Engineer: This site on fructose-bisphosphatase poses a chemical problem: a binder has to cover oily helical side chains while accommodating charged and polar loops beside them.

The target sequence is MYGEFVLTQENMQTPKAGKIYAFNEGNYQLWDDNLKKYIDDLKDPGPSGKPYSARYIGSLVGDFHRTLLYGGIYGYPRDKKSKNGKLRLLYECAPMSFIVEQAGGKGSDERQRVLDITPTEIHQRVPLYIGSVEEVEKLEKYLA

The starting minibinder is MSSEEIKIFLEAVFFFMEFEESENWREIKKDTIEILEYLLKKAKNEFVKQIIELMIKEVKEKNQ

Analyst: Binder helices 1 and 3 face the target's L89 to Q102 stretch and its P119 to H123 loop. The binder has 64 residues, so higher numbers always belong to the target. Every structure here, and every gain, loss or tie, is computed rather than measured.

Engineer: The first step is F47→M with L54→A. Would I regret ordering that, binding-wise?

Analyst: Probably; predicted binding gets far worse. Binder F47 lies against target L89, A94, F98, L115 and P119, while L54 covers P119 through I122. The variant has no reliable placement, so lost hydrophobic coverage is only an inference, and neither mutation can be blamed alone. The starting design remains the current lead.

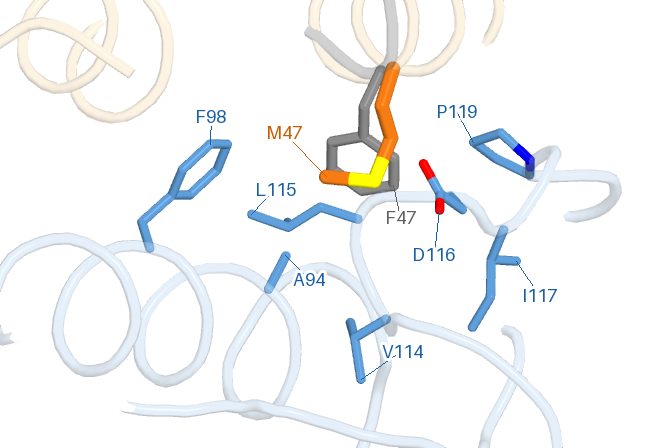
F47→M, with the variant overlaid on the earlier pose near target A94, F98, L115 and P119, shows the old side chain in gray, the new in orange and target residues in blue. Here and below, any dashes link polar atoms that lie close in one sampled model; the text goes by what most predictions agree on, which may be fewer bonds.

Engineer: What happens to affinity with S3→Q and F16→M?

Analyst: Predicted affinity falls, so both are dropped. Binder position 3 only grazes the target either way. F16 reaches target L90 and I122, whereas methionine keeps only I122, which binder M55 now also meets. Losing the ring may matter, but this step doesn't isolate it.

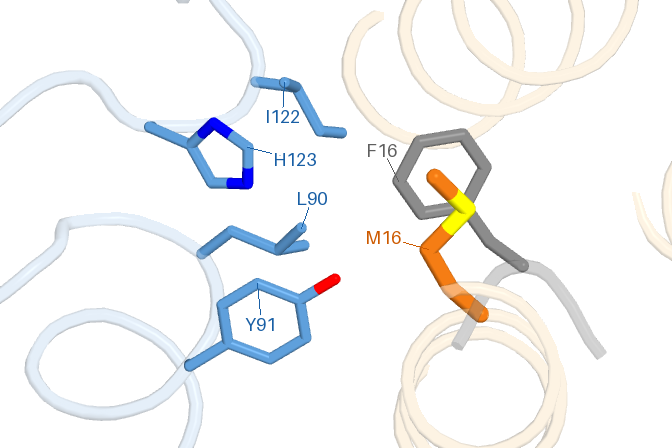
F16→M beside target L90, Y91, I122 and H123.

Engineer: What would you expect I51→A to do to binding strength, if anything?

Analyst: Strengthen it, by the prediction, so A51 enters the current lead. Isoleucine rests on target L90 and P119, which alanine hardly reaches. Binder F16 and M55 lose L90, but F47 gains it, and binder L10 gains target P95. Less bulk here may let the neighbours settle more favorably.

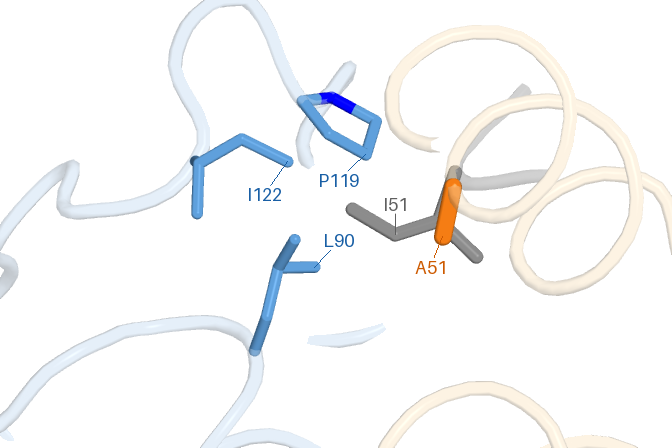
I51→A beside target L90, P119 and I122.

Engineer: Will the target be bound less tightly after M17→G and L54→A?

Analyst: Yes, far less tightly in the model, and the current lead stands. Binder M17 covers target Y91 and L54 lines the loop, but no dependable bound arrangement emerges once both are shortened. Both mutations remove nonpolar surface, and glycine may also loosen helix 1.

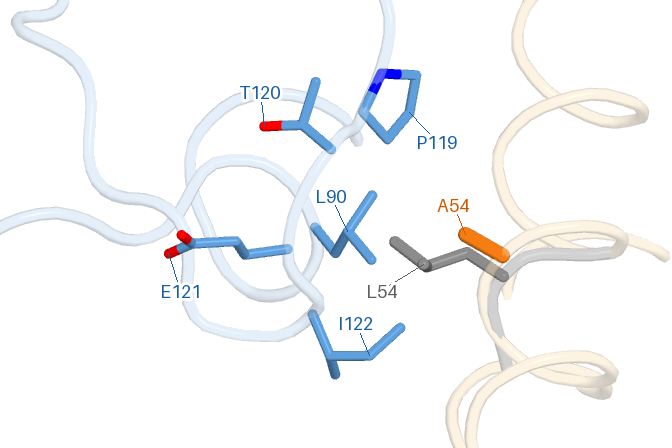
L54→A beside target L90 and P119 through I122.

Engineer: Is a variant with S2→L and M17→R expected to keep, gain or lose binding?

Analyst: It is predicted to gain, and both mutations carry forward. Binder S2 only brushes target Q102, while leucine sits against F98 and Q102. Binder M1 gives up F98, and S3 loses a hydrogen bond to Q102. R17 retains the Y91 contact but brings positive charge near target R88. The leucine could be outweighing that repulsion, though their effects aren't separated.

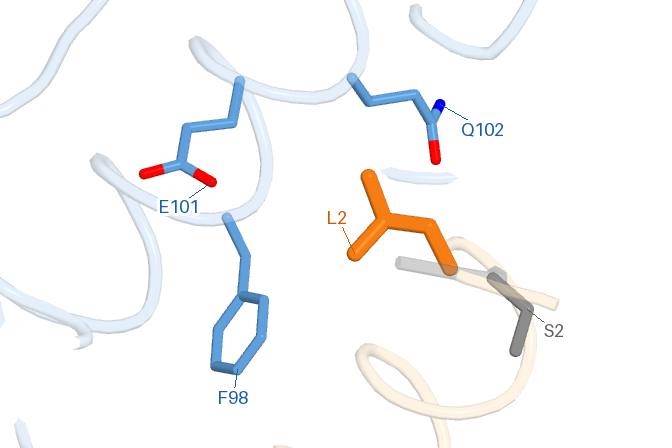
S2→L beside target F98, E101 and Q102.

Engineer: Is R17→I with L54→H something I'd regret ordering?

Analyst: Probably; computed binding is far worse, so neither is kept. The current lead touches target Y91 through R17 and the loop through L54, while the variant cannot be placed with confidence. Every step replacing L54 has fared very poorly, suggesting that leucine suits this loop, although each includes another mutation.

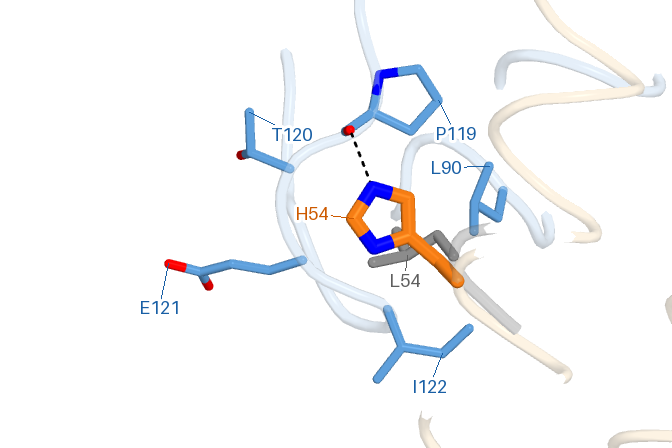
L54→H beside target L90 and P119 through I122.

Engineer: How does affinity respond to F9→M and E20→A?

Analyst: Modelled affinity falls sharply, and the current lead stays. Binder F9 spans target L90, A94, P95 and F98; methionine holds only L90. Alanine also forfeits E20's hydrogen bonds to target Y91 and H123. Either loss could explain the result, despite a new backbone hydrogen bond between binder S3 and Q102 and a contact between F47 and I117.

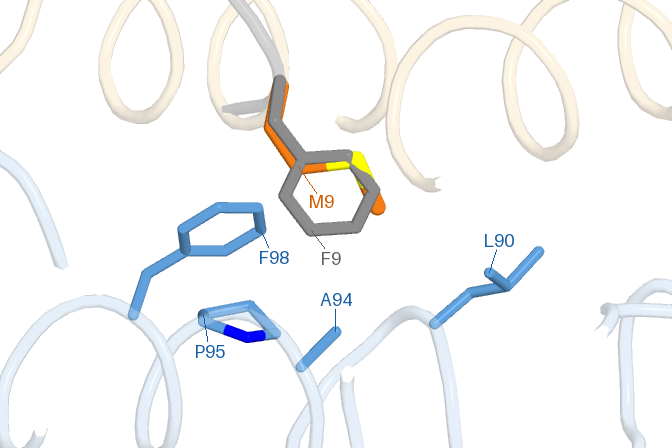
F9→M beside target L90, A94, P95 and F98.

Engineer: What should F16→W with A51→W do to the strength of binding?

Analyst: Weaken it, according to the prediction, so both are set aside. W16 keeps target I122 and adds a hydrogen bond to Y91. W51 reaches L89, L90, P119, E121 and I122, well beyond alanine, but binder F47 loses L90 and P119. The large rings may crowd out better packing, so added contacts needn't help.

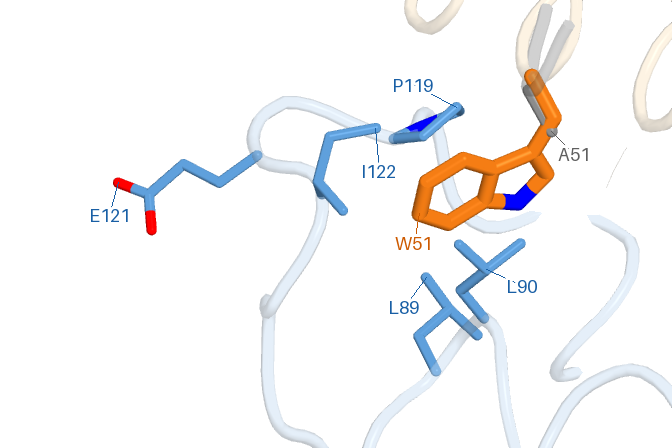
A51→W beside target L89, L90, P119, E121 and I122.

Engineer: Will the target be held less tightly after E34→K and N45→M?

Analyst: No, more tightly in the prediction, and both join the current lead. Binder position 34, on helix 2, has no lasting target contact with either charge. Loop position 45 meets target F98 before and after, and F47 loses L90. Methionine may suit an aromatic neighbour better than asparagine does, but the contacts don't clearly explain the gain.

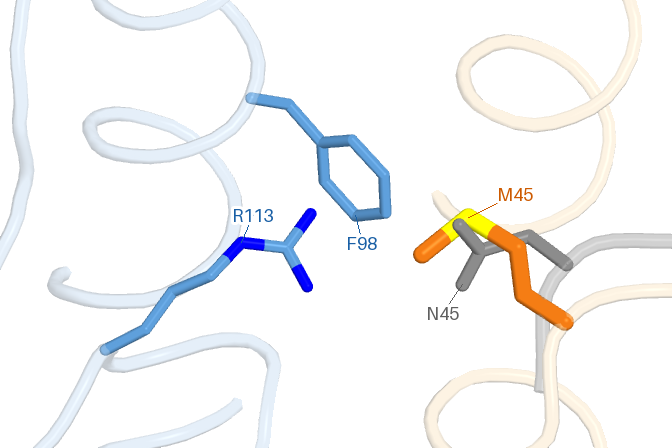
N45→M beside target F98 and R113.

Engineer: Should E53→K with E58→V keep, gain or lose binding?

Analyst: It is expected to keep about the same binding, so the current lead is unchanged. On helix 3, position 53 makes no steady contact either way, and valine meets target I122 as glutamate does. Binder Q50 loses P119 without evident net cost.

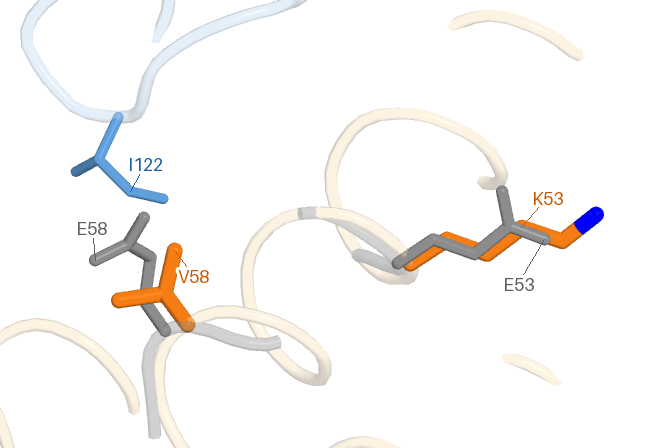
E58→V and E53→K, with target I122.

Engineer: Would I regret an order for F47→E with M55→L?

Analyst: Probably; predicted binding is much worse, and both are discarded. Binder M55 only skims target L90 and I122, whereas F47 nestles among L89, A94, L115 and P119. The variant has no trustworthy pose, but putting a charge into those oily surroundings is a plausible cause.

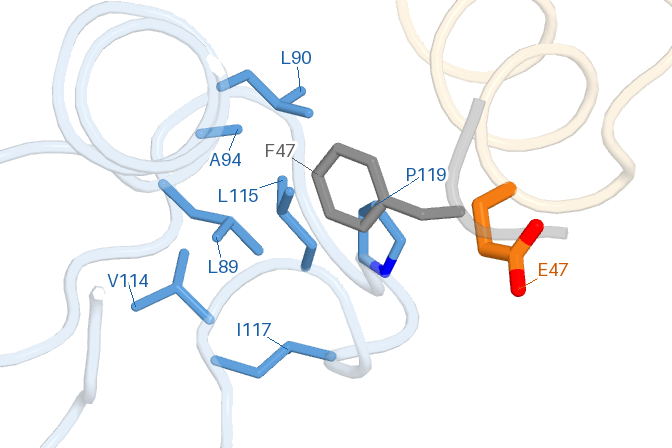
F47→E beside target L89, A94, L115 and P119.

Engineer: What happens to affinity when I6→G and L10→M are introduced?

Analyst: Computed affinity rises, and both pass into the current lead. On helix 1, glycine nearly abandons isoleucine's contact with target F98, while methionine keeps leucine's contact with P95. Binder L2 gains target I99. Removing bulk may give L2 room, though neither mutation is tested alone.

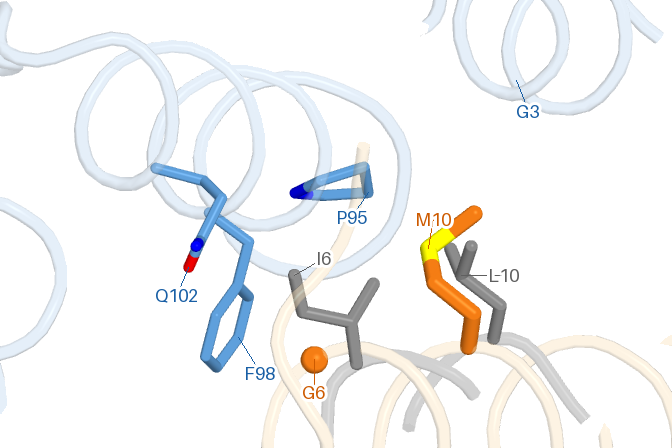
L10→M and I6→G beside target P95, F98 and Q102.

Engineer: What effect on binding would you expect from F9→S with Q50→M?

Analyst: A predicted weakening, so neither carries forward. Serine keeps target F98 but loses the ring's contacts with L90, A94 and P95. M50 adds target T118 to glutamine's P119 contact, apparently without compensating. As with F9→M, reduced coverage of the hydrophobic patch is a reasonable explanation.

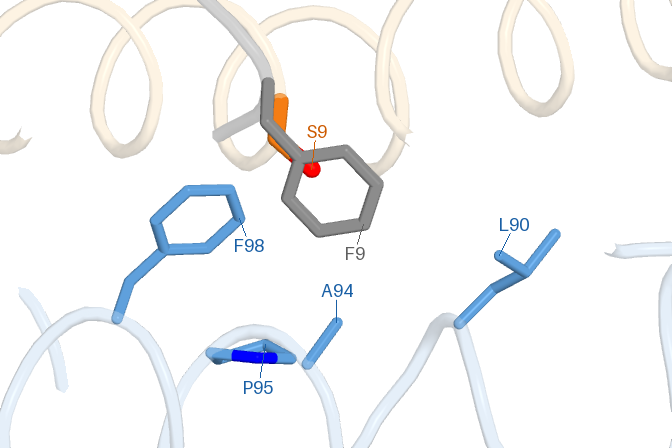
F9→S beside target L90, A94, P95 and F98.

Engineer: Does the binder grip less tightly after Y38→K and Q50→N?

Analyst: No, about equally tightly in the model, and the current lead stays. Position 38 on helix 2 has no stable target contact in either form. The shorter N50 only grazes T118 and P119, and binder V48 loses F98. Glutamine's packing against P119 therefore looks dispensable.

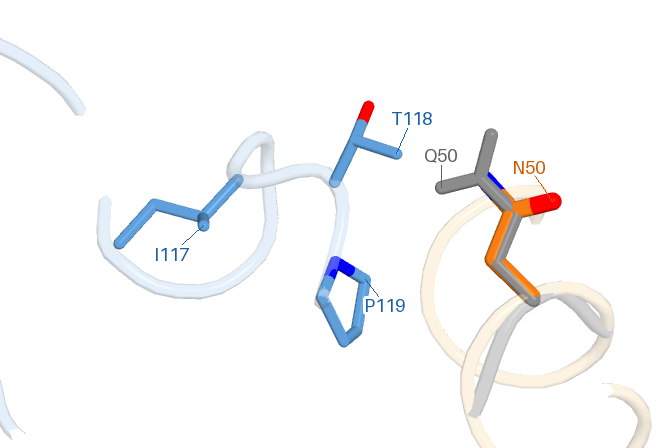
Q50→N beside target I117, T118 and P119.

Engineer: Is F16→Y with Q50→N likely to keep, gain or lose binding?

Analyst: The prediction is that it keeps it, and neither is adopted. Tyrosine rests on target I122 just as phenylalanine does, while N50 again draws back from P119. The added hydroxyl brings no apparent benefit.

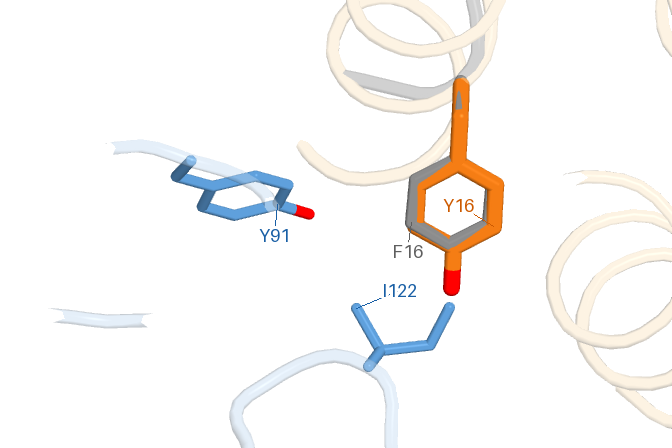
F16→Y beside target Y91 and I122.

Engineer: Binding-wise, would I regret F16→T with F47→E?

Analyst: Probably; modelled binding drops steeply, and the current lead holds. T16 loses target I122 and scarcely reaches Y91. E47 exchanges phenylalanine's hydrophobic partners for target D116, another negative side chain, and binder M45 loses L115. Lost packing and repulsion would fit both poor F47→E results, although T16 may contribute here.

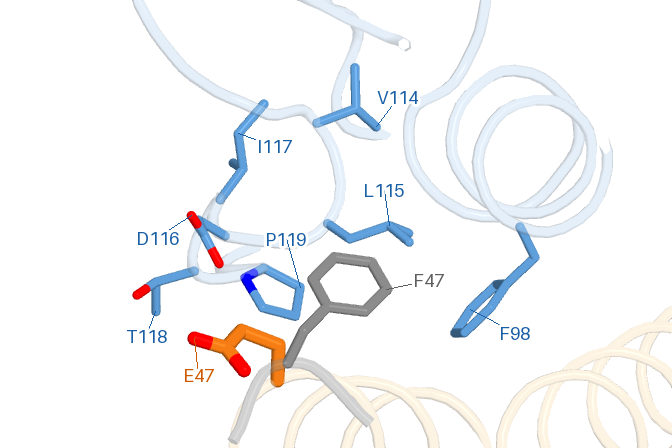
F47→E beside target F98, L115, D116 and P119.

Engineer: Where does affinity go with F16→Y and I33→L?

Analyst: Predicted affinity holds about steady, so the current lead is retained. The ring at binder position 16 still meets target I122, and position 33 on helix 2 has no persistent target contact before or after.

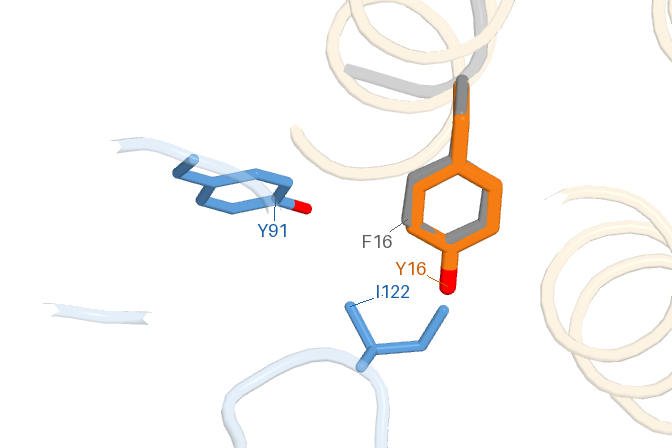
F16→Y with target Y91 and I122 alongside.

Engineer: Which design comes out best overall?

Analyst: The one carrying S2→L, I6→G, L10→M, M17→R, E34→K, N45→M and I51→A. It is predicted to bind far better than the start, with a confidently modelled interface.

Its sequence is MLSEEGKIFMEAVFFFREFEESENWREIKKDTIKILEYLLKKAKMEFVKQAIELMIKEVKEKNQ

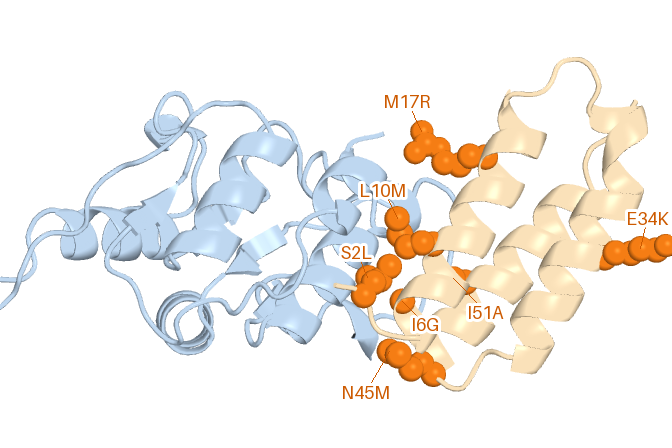
The whole final complex has the target in pale blue and the binder in pale orange, with side chains that differ from the start as orange spheres.

Engineer: What does this target want from a binder?

Analyst: The predictions favor a hydrophobic centre: phenylalanine at binder position 9 over target L90, A94, P95 and F98, another at 47 among L89, A94, L115 and P119, and leucine at 54 along P119 through I122. Nearby, they favor a small alanine at 51, the only mutation tested alone.

Around that centre, the favored design has nonpolar L2 and M45 against target F98, M10 against P95, and V13 and R17 against Y91. Phenylalanine or tyrosine at 16 covers I122, and E20 hydrogen-bonds to Y91 and H123. Binder positions 33, 38, 50, 53 and 58 appear to tolerate the mutations tried.

The predictions argue against shrinking F9 or L54, putting an acid at 47, installing tryptophans at both 16 and 51, or giving up E20's hydrogen bonds. Those warnings come from paired mutations, so each position's share remains an inference.